# Binding a Streptomycetaceae ANTAR domain-containing protein

This site poses a problem of mixed chemistry: a binder must cover methionine, valine and leucine side chains while accommodating the positively charged arginines and lysine around them. The target is an ANTAR domain-containing protein from Streptomycetaceae, and the design is an 84-residue minibinder. All structures and binding outcomes here are computational estimates, and none has been measured.

Target sequence: MSTIEPADREAASPARVAADGQAEDGPGVAELEAEIDRLRTEVTQLRQAMASRSVNDQARGMVMVMARCPPQVAWEVLVEVSQHTNTKLREVAAALVATAHGRTKLPQPLGAELAAALRRRR

Starting binder: SRAGVRSILGVVARIDPGLMDEKTFEELVEELSGYPLKEAVARLKAYVSRHVPDKQKRQHLFNMIDIMYEVYKDEDEAERAAAQ

Here is the predicted structure of the unmutated complex.
């Protein structure tokens, strides 16, 4: 008998209080949906930023192996190639990383400019 | 040139440390340094083909060897011309 029905109530009891107190002062459904959309956009942007950083770090590691150089020097090589080819740094990095997966050779003029940057730093 | 051969072999050894031990590395440097760099690279690629069964890793090594060949090829050609 003392089994009151908080859970049973979500079960269509003709009852009570819980319905009254919640609808008025909280954010509306539209406001919640807008916040969800904002959060989804933010997650997508963060994931894209993390993926971009990861490919740049992988490319830097490859240059460190090729030139046996510190990370800062490897970064300078990638930046130089990007500048000399007028190609975004991420695109240079992605092309270099793709060669590690065996799918392609490094496209020109990226290949020639990478070799030149490495040669200048010997 | 010996410096170019050693550098290219060093890249290969760093990518696949199990491909050759230190004795084999030094023997390859000595042997391959006796050839024009283009021929040394071809022989190194043949070695990779014989000893690396994974196709993706072989292609990765070939790509890296090719990049490093471009770094050293002009120096090797000039050095060989000067020796004649």
């Amino acid at each position: 008998m003392s089994t009151i029905e908080p859970a049973d109530r979500e079960a269509a009891s003709p009852a009570r209080v819980a319905a009254d107190g919640q609808a008025e002062d909280g954010p509306g459904v539209a406001e919640l949906e807008a916040e969800i959309d904002r959060l989804r956009t933010e997650v997508t942007q963060l994931r894209q930023a993390m993926a971009s950083r990861s490919v740049n770090d992988q490319a830097r590691g490859m240059v460190m192996v090729m030139a046996r150089c510190p990370p800062q020097v490897a970064w300078e090589v990638l930046v130089e190639v990007s500048q000399h080819t007028n190609t975004k740094l991420r695109e240079v990095a992605a092309a270099l990383v793709a060669t590690a997966h065996g799918r392609t050779k490094l496209p020109q003029p990226l290949g020639a400019e990478l070799a030149a940057a490495l040669r200048r730093r010997r | 040139s010996r410096a170019g051969v050693r550098s290219i072999l060093g890249v290969v050894a760093r990518i696949d440390p199990g491909l050759m031990d230190e004795k084999t590395f030094e023997e390859l440097v000595e042997e391959l340094s006796g050839y024009p760099l283009k021929e040394a690279v071809a022989r190194l690629k043949a070695y990779v083909s014989r000893h690396v069964p994974d196709k993706q890793k072989r292609q990765h090594l070939f790509n890296m060897i090719d990049i490093m060949y471009e770094v050293y090829k002009d120096e090797d050609e000039a050095e060989r011309a000067a020796a004649q």

The binder meets the target through helices 1 and 4. Each mutant is compared with the parent sequence, meaning the best design so far, and its mutations carry forward only if it ranks higher.

## The face of helix 4

In M64I/E75R, the binder gives up Met64, which lies against target Met62 and Met66, and Glu75, which forms a salt bridge with target Arg122. The predicted loss is large, and no reliable binding geometry emerges. Arginine may repel Arg122, while branched isoleucine may fit between the methionines poorly.

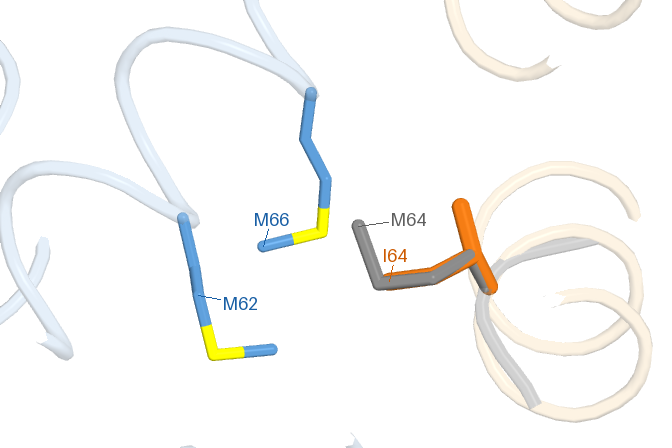
M64I is overlaid on the parent's pose beside target Met62 and Met66, with the old side chain gray, the new one orange and target residues blue. Here and below, any dashes link polar atoms that lie close in one sampled model; the description keeps to bonds found in a majority of the models.

H60Y/V71S changes a histidine touching target Ala100 and a valine touching target Ala115, Leu118 and Arg119. This mutant ranks higher and becomes the parent sequence. Binder Tyr60 additionally reaches target Met62, and Ser71 hydrogen-bonds to target Arg122 through both side chain and backbone. Either addition could outweigh the contacts lost with target Gly102, Thr104 and Arg119.

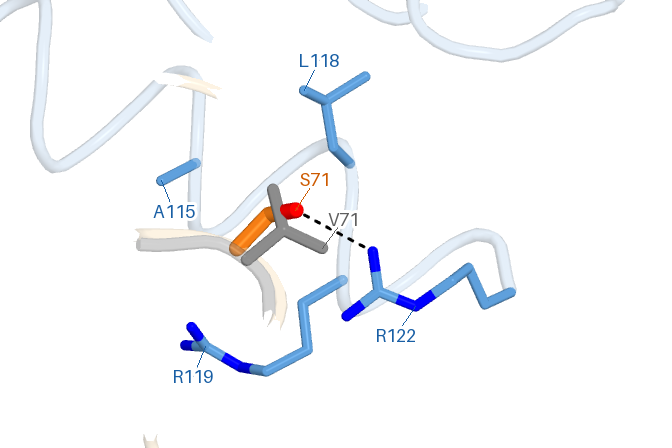
V71S is shown with target Ala115, Leu118, Arg119 and Arg122.

## Helix 1 alongside helix 4

Binder Arg14 hydrogen-bonds to the backbone of target Val65 and rests against target Arg68 despite their like charges, while binder Glu70 grazes target Ala115. R14V/E70D is predicted to be very damaging. Asp70 gains a salt bridge to target Lys105, but Val14 cannot supply the hydrogen bond, which may matter more.

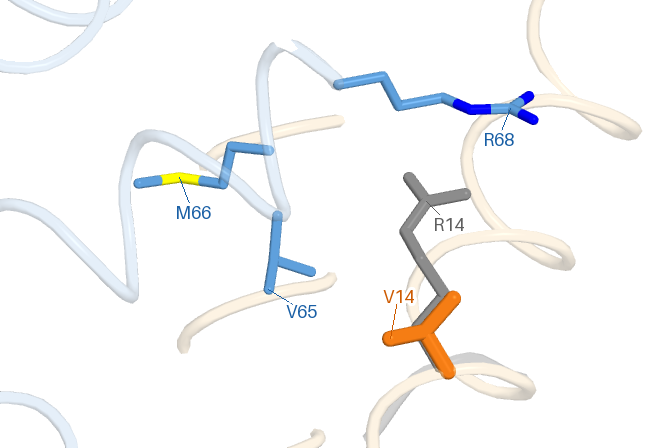
R14V is shown with target Val65, Met66 and Arg68.

R14K/N63H keeps the charge at position 14 and replaces Asn63, which hydrogen-bonds to the backbone of target Thr99. Predicted affinity is much lower. Lys14 touches target Val65 and His63 touches target Thr99, Thr104 and Lys105, but both backbone bonds disappear. Charge and packing seem poor substitutes for these directional interactions.

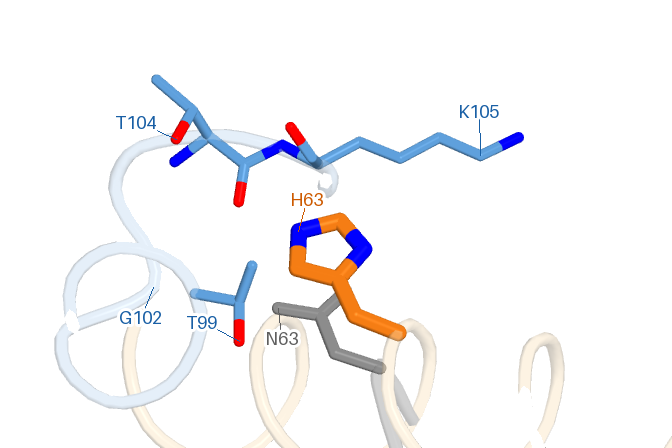
N63H appears beside target Thr99, Gly102, Thr104 and Lys105.

R14L/N63A makes the same two hydrogen-bonding residues nonpolar. It ranks far lower, and the binder cannot be placed with confidence. Neither new side chain can bond to the target backbone, which fits the same explanation.

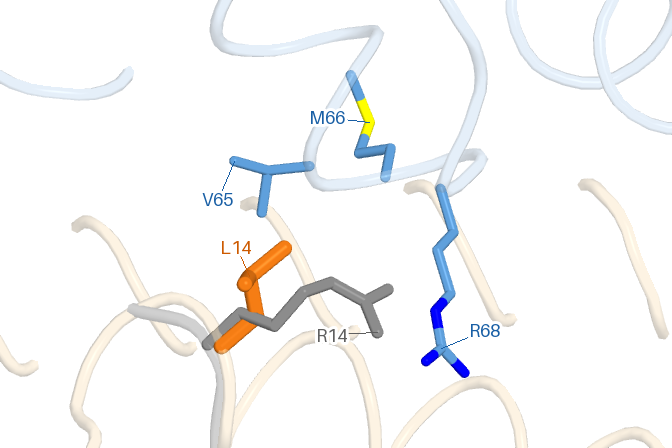
R14L is overlaid on the parent's pose near target Val65, Met66 and Arg68.

I15R/E75V alters Ile15, which contacts target Val65, and Glu75, now lying against target Arg119 while pairing with Arg122. The combination is predicted to be very harmful, leaving the complex poorly defined. Putting charge at a nonpolar contact and deleting a salt bridge could both contribute.

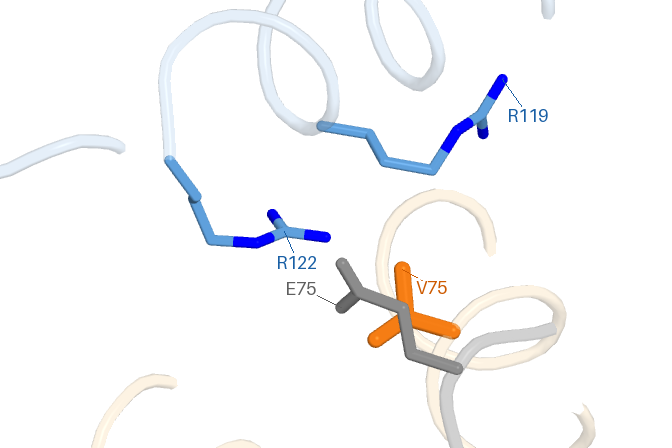
E75V is overlaid on the parent's pose near target Arg119 and Arg122.

I15W/M68W puts tryptophans where the binder touches target Val65 and Met66, respectively. A large predicted loss follows, with no dependable docking arrangement. The rigid rings may be too bulky together.

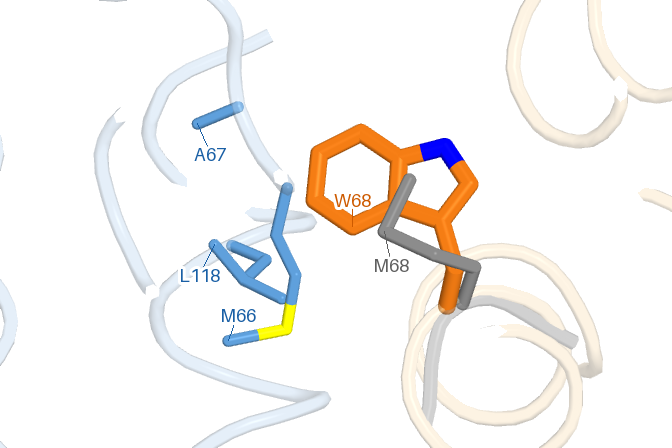
M68W is overlaid on the parent's pose near target Met66, Ala67 and Leu118.

Binder Val11 sits against target Val65 and Met66, and Tyr72 against target Arg122. Changing both, V11L/Y72Q ranks far lower. The binder's placement is uncertain, so crowding by leucine and loss of the aromatic face are only possible explanations.

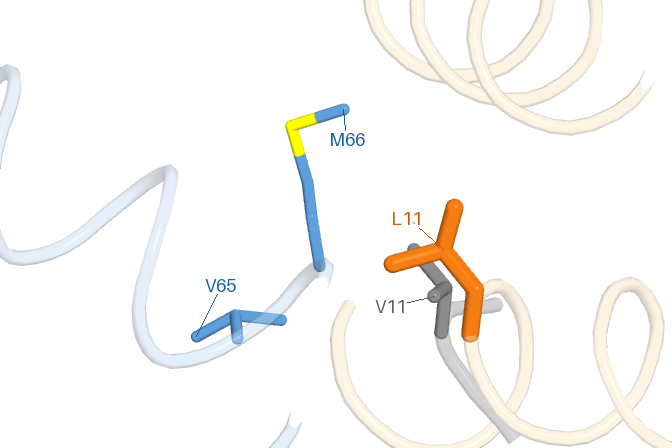
V11L is shown with target Val65 and Met66.

## The nonpolar patch and its borders

M68W/E75T changes the binder's Met68 contact with target Met66 and its Glu75 contacts with target Arg119 and Arg122. Predicted affinity is far lower. Trp68 touches target Met66, Ala67 and Leu118, but Thr75 finds no steady partner, and binder Ile15 and Met64 lose contact with target Val65 and Met66, respectively. New contacts, including backbone hydrogen bonds elsewhere, apparently fail to compensate.

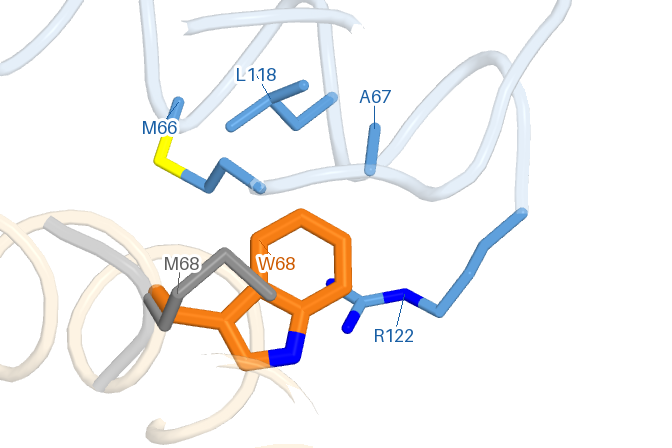
M68W appears among target Met66, Ala67, Leu118 and Arg122.

A42E/Q59G replaces Ala42 in helix 3, which has no stable target contact, and Gln59, which skims target Gly102 and Arg103. The pair is predicted to be helpful and is carried forward. Glu42 makes no steady contact and Gly59 hardly any, but binder Asn63 regains a hydrogen bond to the backbone of target Thr104. Glycine may give that loop room, though the contacts leave the cause unclear.

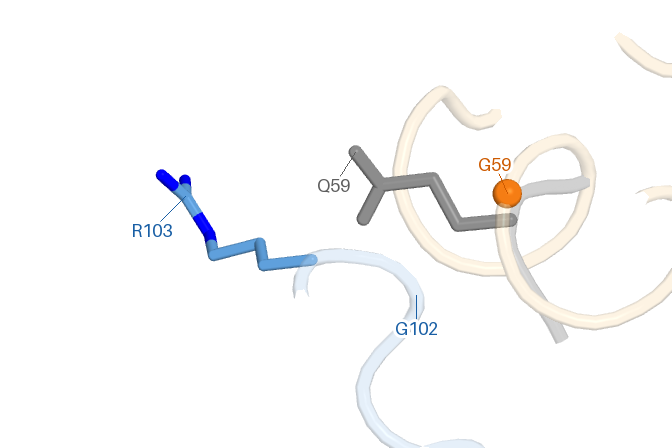
Q59G is shown with target Gly102 and Arg103.

Y60H/Y72E removes two binder tyrosines, one against target Met62 and Ala100, the other against target Arg122. The mutant ranks much lower. His60 no longer reaches Met62, while Glu72 forms a salt bridge with Arg122. Broad ring packing may be worth more here than another exposed charge pair.

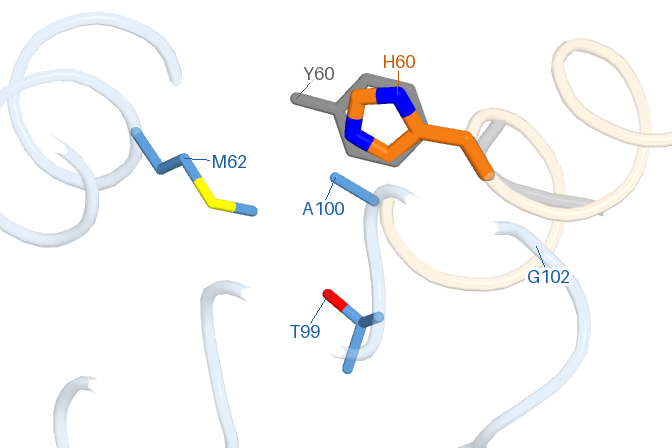
Y60H appears beside target Met62, Thr99, Ala100 and Gly102.

R14V/I15R shifts the arginine one position along helix 1, replacing two residues that contact target Val65. This is predicted to be strongly damaging. Val14 keeps the packing on Val65 without the hydrogen bond, and Arg15 only brushes it, suggesting that the arginine's exact placement matters.

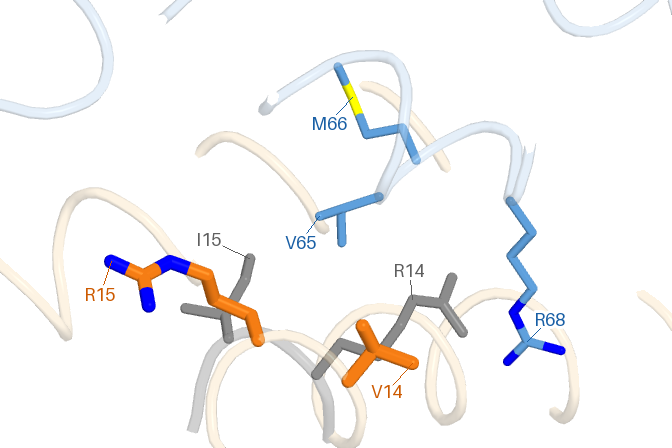
R14V/I15R is shown with target Val65, Met66 and Arg68.

S71V/Y72F removes the hydroxyls from binder Ser71, which bonds to target Arg122, and Tyr72, which leans against it. The result is a large predicted loss. Phe72 retains that contact and Val71 touches target Ala115, Leu118, Arg119 and Arg122, but the serine's hydrogen bonds are gone. Their absence is a plausible cause, although phenylalanine may contribute.

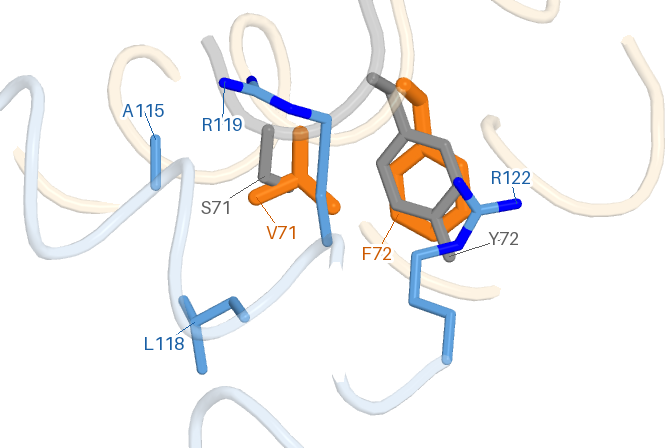
S71V/Y72F appears beside target Ala115, Leu118, Arg119 and Arg122.

## Around binder Ile67

Y60I/I67D replaces the tyrosine on target Met62 and Ala100 and the isoleucine on target Met66 and Leu114. It is predicted to be very harmful, and no convincing complex forms. Burying aspartate among nonpolar groups is probably costly, because the charge must shed water without gaining a partner.

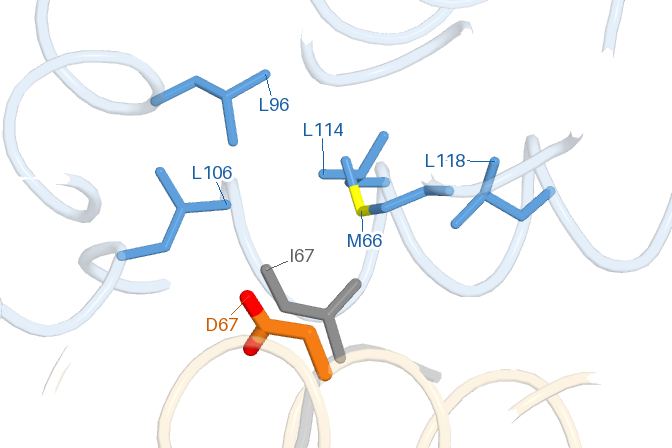
I67D is overlaid on the parent's pose among target Met66, Leu96, Leu106, Leu114 and Leu118.

I15S/I67Y exchanges two binder isoleucines, one touching target Val65 and the other target Met66 and Leu114. Predicted affinity is much lower. Ser15 scarcely reaches Val65, yet Tyr67 adds target Leu96 and Leu106 and a hydrogen bond to target Thr99. The contacts do not readily explain so large a loss.

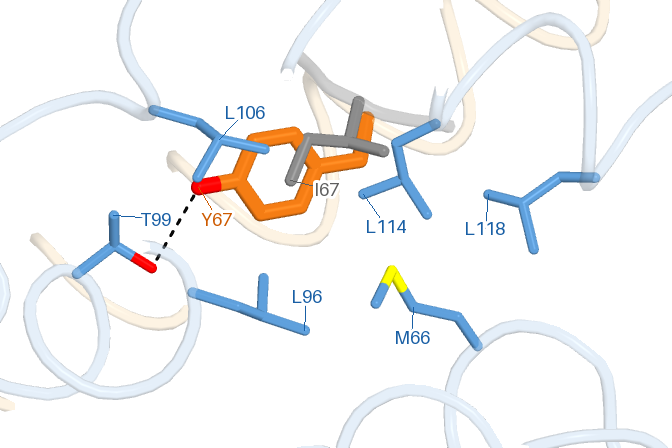
I67Y is shown with target Met66, Leu96, Thr99, Leu106, Leu114 and Leu118.

M20Y/Y72W changes Met20, a binder loop residue with no lasting target contact, and Tyr72 on target Arg122. The mutations are predicted to be advantageous, and both join the parent sequence. Tyr20 likewise lacks a steady contact, while Trp72 lies against Arg122. Its larger ring may suit the arginine's flat, charged group, but an indirect effect of Tyr20 remains possible.

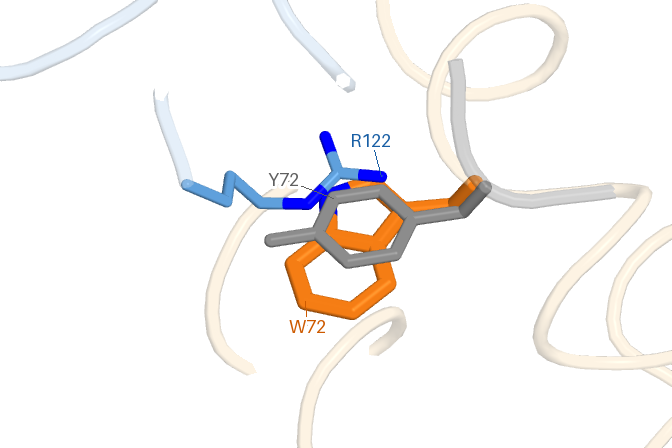
Y72W is shown with target Arg122.

N63Y/S71L replaces Asn63, bonded to the backbone of target Thr99 and Thr104, and Ser71, bonded to target Arg122. The mutant ranks far lower and has no trustworthy pose. Both positions probably need compact hydrogen-bonding side chains.

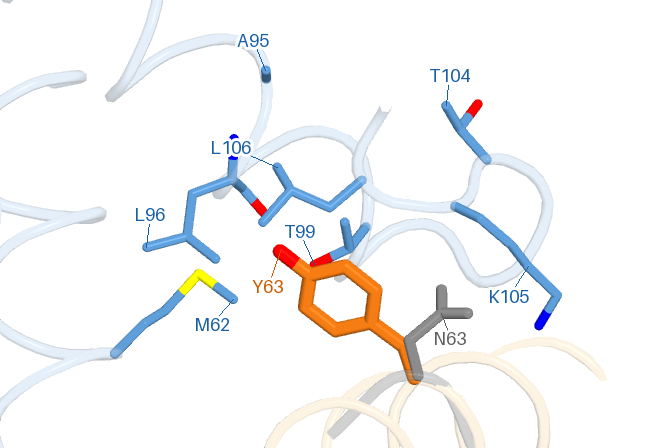
N63Y is overlaid on the parent's pose near target Thr99, Thr104, Lys105 and their neighbors.

G59Y/I67K changes the glycine just touching target Gly102 and the isoleucine against target Met66 and Leu114. The predicted loss is severe, with the binding geometry unresolved. Lysine probably fits the nonpolar patch poorly, like aspartate, and tyrosine may crowd the target loop.

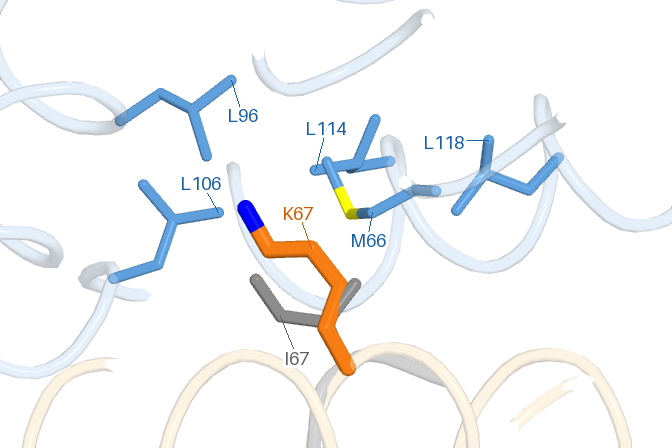
I67K is overlaid on the parent's pose among target Met66, Leu96, Leu106, Leu114 and Leu118.

## The whole interface

The best design carries M20Y/A42E/Q59G/H60Y/V71S/Y72W. It ranks far higher than the start, and its interface is confidently predicted.

Final binder: SRAGVRSILGVVARIDPGLYDEKTFEELVEELSGYPLKEAVERLKAYVSRHVPDKQKRGYLFNMIDIMYESWKDEDEAERAAAQ

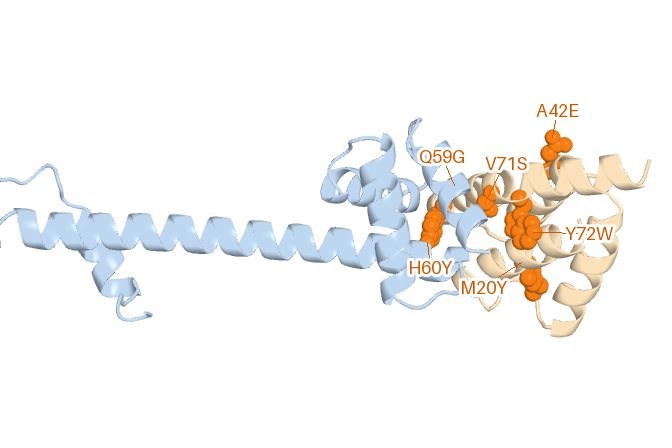
The final complex shows the target in pale blue and the binder in pale orange, with side chains that differ from the start as orange spheres.

Because mutations come in pairs, preferences at single positions are inferences. The predictions favor moderately sized nonpolar binder residues around target Met66, namely Val11, Met64, Ile67 and Met68, with Tyr60 covering target Met62 and Ala100. Around this core they favor well-placed hydrogen bonds: binder Arg14 to the target backbone at Val65, Asn63 to the target backbone at Thr99 and Thr104, and a small Ser71 to target Arg122.

At the positive rim, the favored design lays Trp72 against target Arg122 and pairs binder Asp66, Asp74 and Glu75 with target Lys105, Arg119 and Arg122, respectively. The predictions argue against charge at binder position 67, extra bulk in the core, loss of the acid at position 75, and trading hydrogen bonds for more packing.